# Substitutions in a nanobody against Hcp

The target is the type VI secretion system tube protein Hcp from a candidate division KSB1 bacterium.

Target sequence: MACKGVVMFYNHEGTQLEGPRDDKSSSIFEFNHEVYLPFDKDDNKIQGSRRISAFSITKEIDKLTPQLYEIVCLGRTCKKIEVKLFRIAAGGGDEEEYFNYVMEDARIISVQNLMPSTKVEETENVGHLETVKCLARSFTWKFLEGGVEYTEISF

Starting nanobody, numbered sequentially along the chain: EVQLQASGGGFVQPGGSLRLSCAASGATSSRYTMGWFRQAPGKEREFVSAILLLDYESHYYADSVKGRFTISRDNSKNTVYLQMNSLRAEDTATYYCAWQPDPFKLDGFEYWGQGTQVTVSS

Structure prediction before any mutation:
């Protein structure tokens, strides 16, 4: 029922960091990224050129976690960070990748660990989470069916 | 203080090639950004290409030149090159090289060369 996503990290040498999945990715539970034009609601006027927010994902703590802390603490650049989003295939049953985010020359600016309260019913069964926030010099958005894509350089 | 000397401009026919050079002196940082910009008469200066020295070397190109222009660097001479192939009339402009100490920026350059003229005409 819930649509799935995974994240892949590539270090400054271009080597994919090893996450827990067979393809070295980590599963993600939340993904957030915004590209927007500043806008005044009162007069419906755009107030500047487009802006690209920091990219954010939420995942469980896994074997990527110490490697991500190393990148942040050493001030390393990731050659690439990739997010793949999945949907149920048109024929049903199986999941298929349908959307791909590629960030290049990326910096991890935050790794925030969060253990939600185990004393509150709403969160007592939530695992140990972390939110990873990133900036990147280049963003590519791909819709895989039909090969539609766009690349933007973030100045 | 960084000083930039741009050269290699000239007159060329459509479809031809030119190689621009930008020699930097006084730069002491091993991490920086160098870029090429161009300005045609009556137009605003526009980004052409940049080379970023991060933990590795990364290259960026404006869409209008991607596939035709190649930026490269000679570390031993502290010189950056712009190889311009398949030139078109719309590539006619004064080309400026620029330098800044932040390898994560493609704007806000602190140091600029004097420019070199590229003219593409039949």

All structures and binding effects described here are computed predictions, not laboratory measurements.

## 1. Y56D

Provided Y56D is present, the binder's hold on the target is predicted to loosen sharply. In the starting design, our parent sequence, Y56 of CDR2 lies against target H12, T77, K79 and D105 and hydrogen-bonds to D105. The variant has no reliable pose, plausibly because aspartate removes the ring and puts one acid beside another.

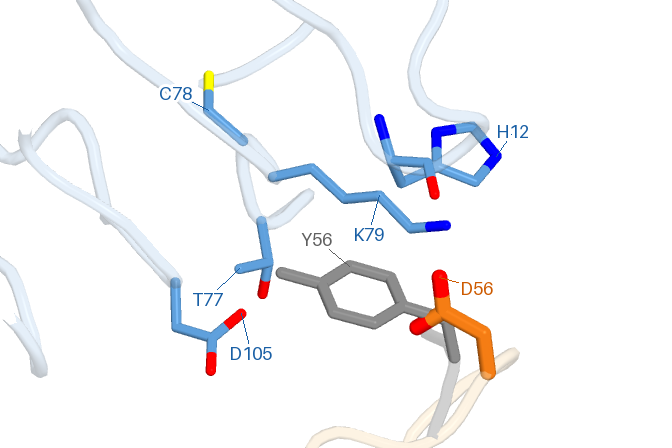
Y56D overlaid on the parent's pose, with the old side chain gray, the new one orange, and target H12, T77, K79 and D105 blue. Dashes in these pictures mark polar contacts in a single prediction; only those that persist from model to model count as bonds in the text.

## 2. L54Y

Per the model, L54Y probably lowers affinity a great deal. L54 in CDR2 rests against target D105, whereas the tyrosine variant cannot be placed with confidence. The larger, stiffer ring may not fit where leucine does.

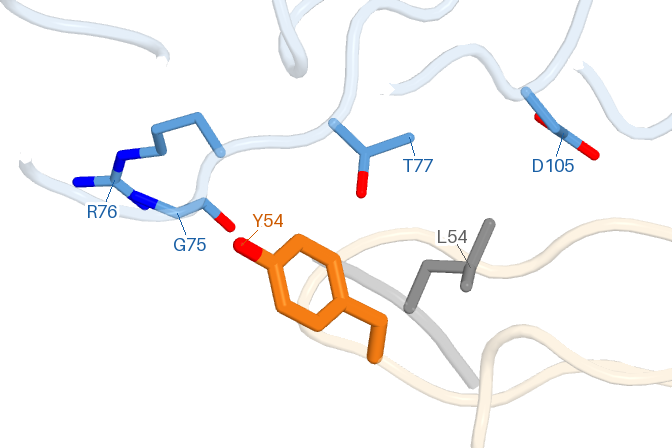
L54Y overlaid on the parent's pose, beside target G75, R76, T77 and D105.

## 3. Y56R

When Y56R is applied, predicted binding weakens greatly. Arginine could in principle pair with target D105, yet no convincing complex emerges. Since both charges fare badly here, the likely problem is losing tyrosine's fit against target H12, T77, K79 and D105.

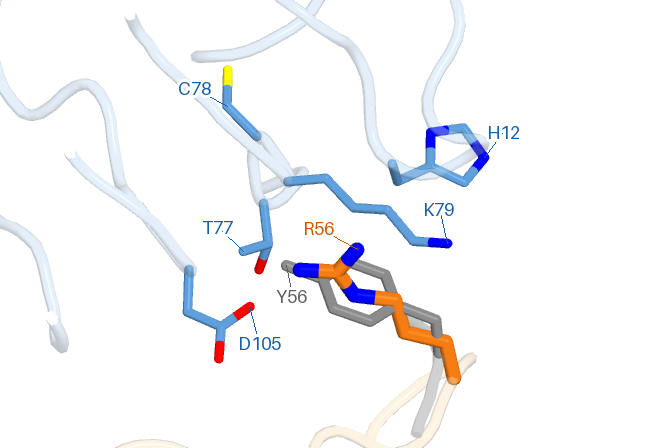
Y56R overlaid on the parent's pose, among target H12, T77, K79 and D105.

## 4. L53M/D107N

Versus the parent sequence, L53M/D107N is predicted to bind far better. Position 53 in CDR2 makes no stable target contact before or after. In CDR3, D107 grazes target F155, while N107 brushes target R50, R51 and S154.

Elsewhere, binder R31 gains a hydrogen bond to the backbone of target G75, and binder T33 and A50 settle against target F155. Binder F104 loses its backbone hydrogen bond to target R137, and binder L106 leaves target F155. This suggests a shifted interface, but the pair alone cannot show which substitution is responsible. The variant becomes the parent sequence.

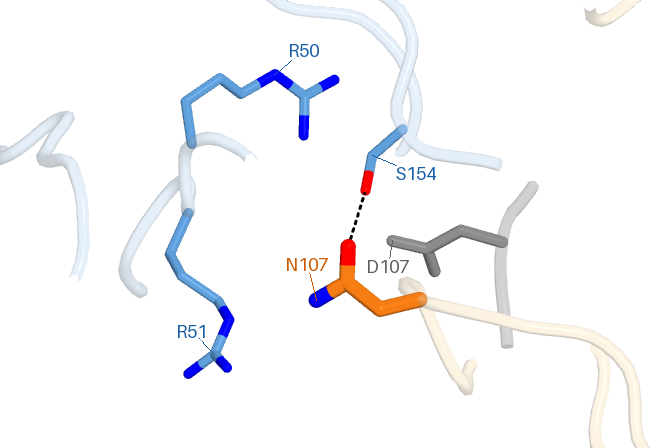
D107N, with the old binder overlaid on the new pose, near target R50, R51 and S154.

## 5. T33A/K105G

With T33A/K105G present, the binder's grip is expected to stay about the same. Alanine gives up the contact between T33 of CDR1 and target F155. In CDR3, glycine preserves the backbone hydrogen bond from K105 to target R137, a bond that needs no side chain. Neither substitution is kept.

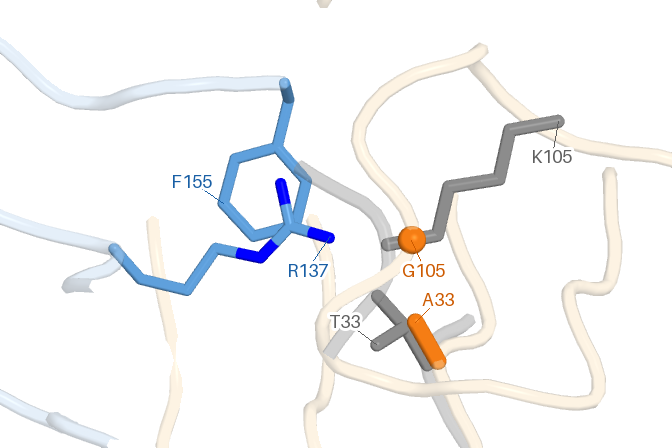
T33A and K105G with target R137 and F155.

## 6. F104L

According to the model, F104L probably causes a large drop in affinity. F104 in CDR3 spans target T77 and R107, but leucine reaches only the arginine. Binder Y56 also stops packing against target D105, and binder K105 loses its backbone bond to target R137. The broad ring may brace both loops.

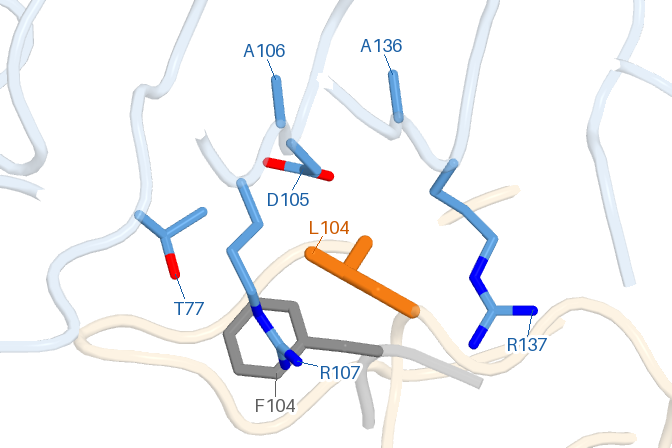
F104L with target T77, D105, R107 and R137.

## 7. Y56F/N107Q

When Y56F/N107Q is applied, modelled binding becomes much weaker, and no dependable pose remains. Phenylalanine lacks the hydroxyl with which Y56 can hydrogen-bond to target D105, while glutamine lengthens a side chain that only skims the target. The hydroxyl is the likelier loss, although this variant does not separate the two.

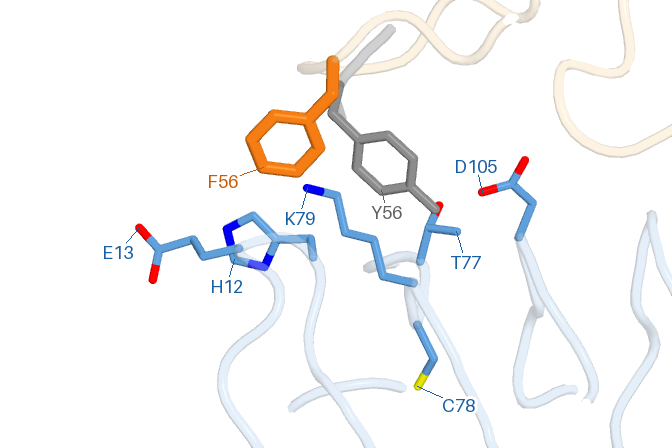
Y56F overlaid on the parent's pose, among target H12, T77, K79 and D105.

## 8. D55A/N107S

Compared with the parent sequence, D55A/N107S is predicted to bind far worse. D55 in CDR2 nestles against target H12 and R76 and hydrogen-bonds to the backbone of T77. Alanine has no polar group to offer, and the variant's placement is uncertain. Shortening binder N107 to serine may contribute too.

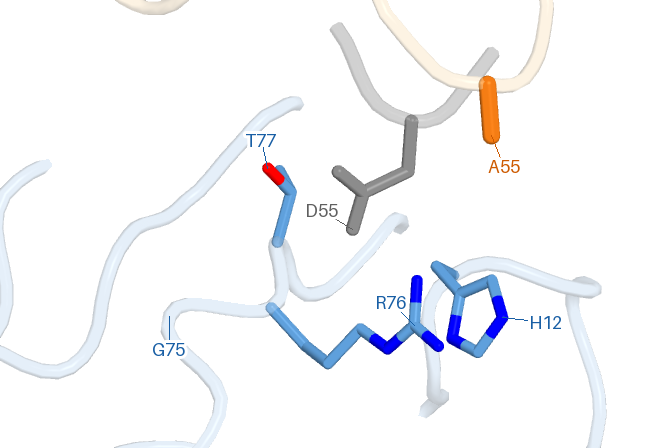
D55A overlaid on the parent's pose, beside target H12, G75, R76 and T77.

## 9. S58L/G108L

Provided S58L/G108L is present, the binder's hold is expected to loosen severely. In the parent sequence, S58 of CDR2 hydrogen-bonds to target D105, and G108 of CDR3 lightly touches target F155. The variant yields no trustworthy pose, which could reflect the missing hydroxyl, crowding by either leucine, or both.

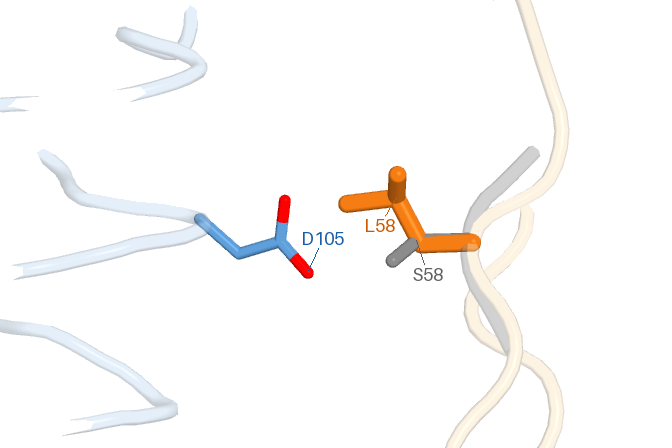
S58L overlaid on the parent's pose, next to target D105.

## 10. T33F

Per the model, T33F probably cuts affinity steeply. The new CDR1 ring keeps contact with target F155 and adds target R137. However, binder R31 loses its bond to target G75, and binder L52 and L54 part from target R137 and D105, respectively. Alanine is tolerated here in variant 5, so excess bulk is a reasonable explanation.

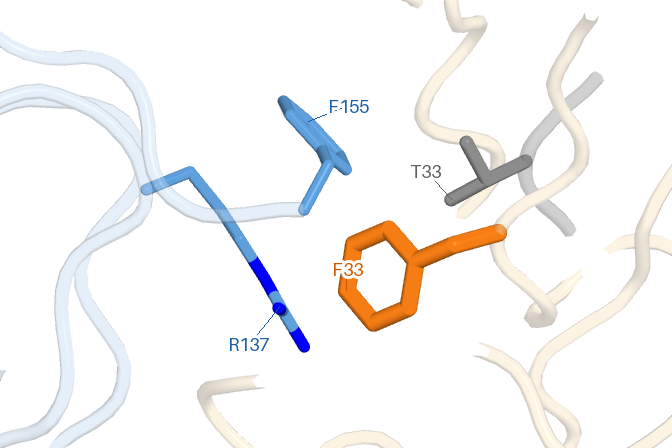
T33F with target R137 and F155.

## 11. D55N/F104M

Once D55N/F104M is applied, predicted binding falls sharply, leaving no well-defined pose. Asparagine removes the charge of binder D55 beside target R76, and methionine replaces the ring lying across target T77 and R107. Variant 6 makes the lost ring a plausible cause, so the value of the charge stays unresolved.

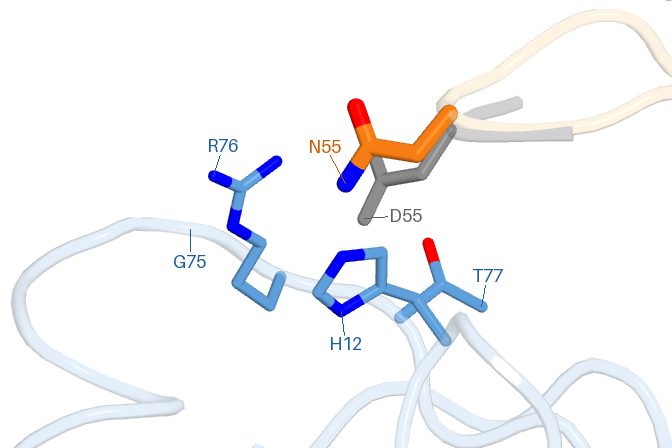
D55N overlaid on the parent's pose, beside target H12, G75, R76 and T77.

## 12. Y56F/N107D

Versus the parent sequence, Y56F/N107D binds far worse in the model, which cannot settle on a pose. Binder position 56 again lacks a hydroxyl for target D105, and position 107 regains its original acid. Two poor results sharing Y56F point toward that substitution.

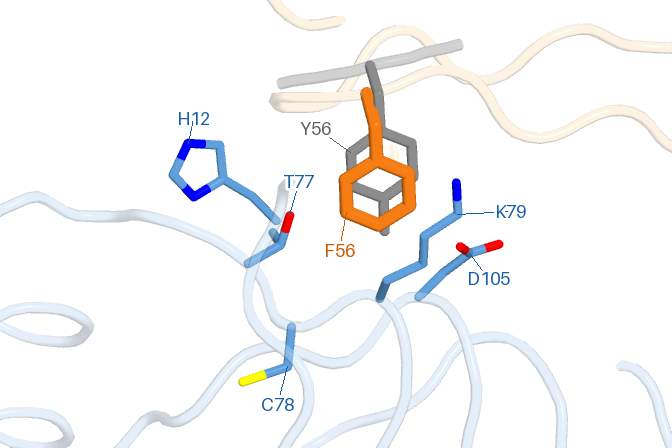
Y56F with target H12, T77, K79 and D105.

## 13. P103V

With P103V present, the binder's grip is predicted to hold roughly steady. P103 in CDR3 makes a backbone hydrogen bond to target R137, whereas valine has no lasting contact. Binder Q100 now bonds to that arginine and binder D102 forms a salt bridge with target R107, although binder R31 brings a like charge close to it. These changes may cancel out, and proline stays.

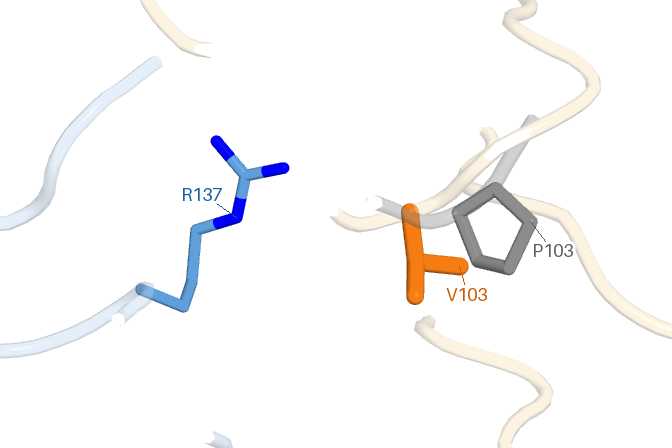
P103V with target R137.

## 14. K105G/L106S

Per the model, K105G/L106S probably leaves affinity about unchanged. In CDR3, K105 loses its backbone bond to target R137, and L106 its packing against target L135 and R137. Binder F104 leaves target T77 and takes up both those residues, perhaps compensating, while binder R31 approaches the like-charged target R107. The parent sequence is retained.

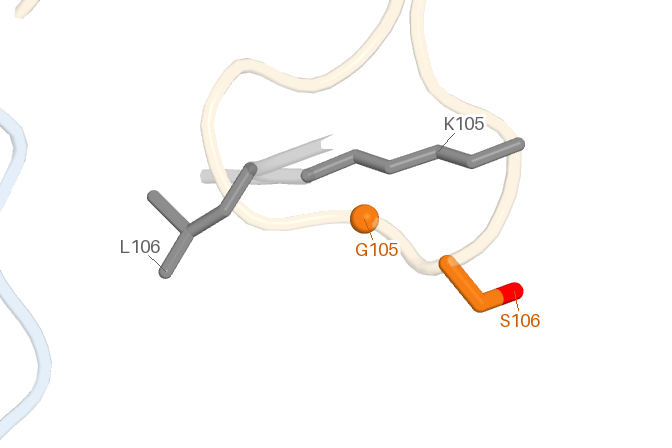
K105G and L106S, with the old binder overlaid on the new pose and no target residue close enough to draw.

## 15. N107D

When N107D is applied, binding is predicted to strengthen. This CDR3 position gives up its faint contacts with target R50, R51 and S154, and binder T33 gains a hydrogen bond to target R137. The aspartate has no stable target contact, so its benefit may be indirect. The substitution is kept, and its result singles out Y56F as the harmful change in variant 12.

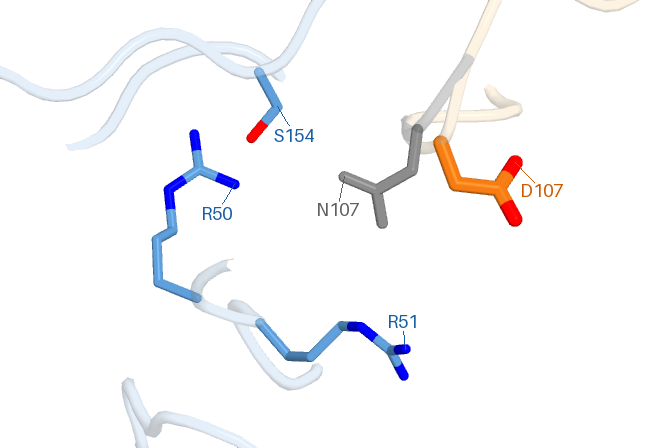
N107D with target R50, R51 and S154.

## What the target wants from a binder

The best design overall is variant 15: EVQLQASGGGFVQPGGSLRLSCAASGATSSRYTMGWFRQAPGKEREFVSAILMLDYESHYYADSVKGRFTISRDNSKNTVYLQMNSLRAEDTATYYCAWQPDPFKLDGFEYWGQGTQVTVSS

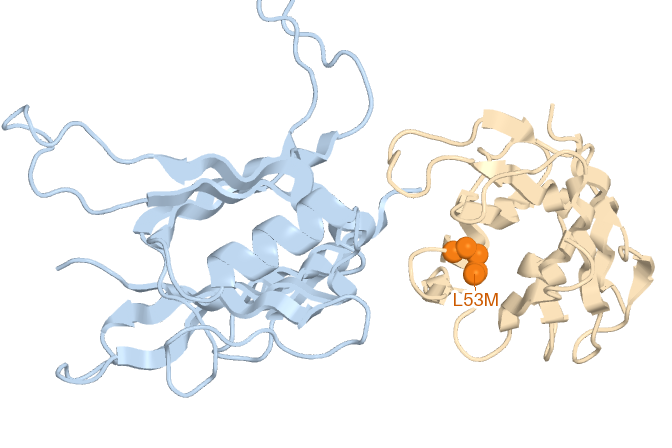
The final complex, with the target pale blue, the binder pale orange and the L53M side chain as orange spheres.

With position 107 restored, L53M is the only difference from the start, so it accounts for the large predicted gain. M53 makes no steady target contact, and the contacts do not explain how it acts. The modelled interface is moderately confident.

The predictions favor methionine at binder position 53 within an otherwise unchanged CDR2. Binder Y56, S58 and framework Y60 each offer a hydroxyl to target D105, with the clearest evidence for tyrosine at 56. Leucine suits position 54, and aspartate appears to suit 55, beside target R76 and T77, though D55 and S58 are changed only in pairs.

Elsewhere, the predictions favor an aromatic F104 against target R107, a small residue such as threonine at binder position 33, and aspartate over asparagine at binder position 107. Binder F47, A50, L52, Y60 and F109 surround target F155 with largely hydrophobic surface, but remain untested. Binder positions 103, 105 and 106 tolerate the changes tried, without gain. For predicted affinity, avoid large rings at 33 and 54, a charge or missing hydroxyl at 56, and loss of the ring at 104.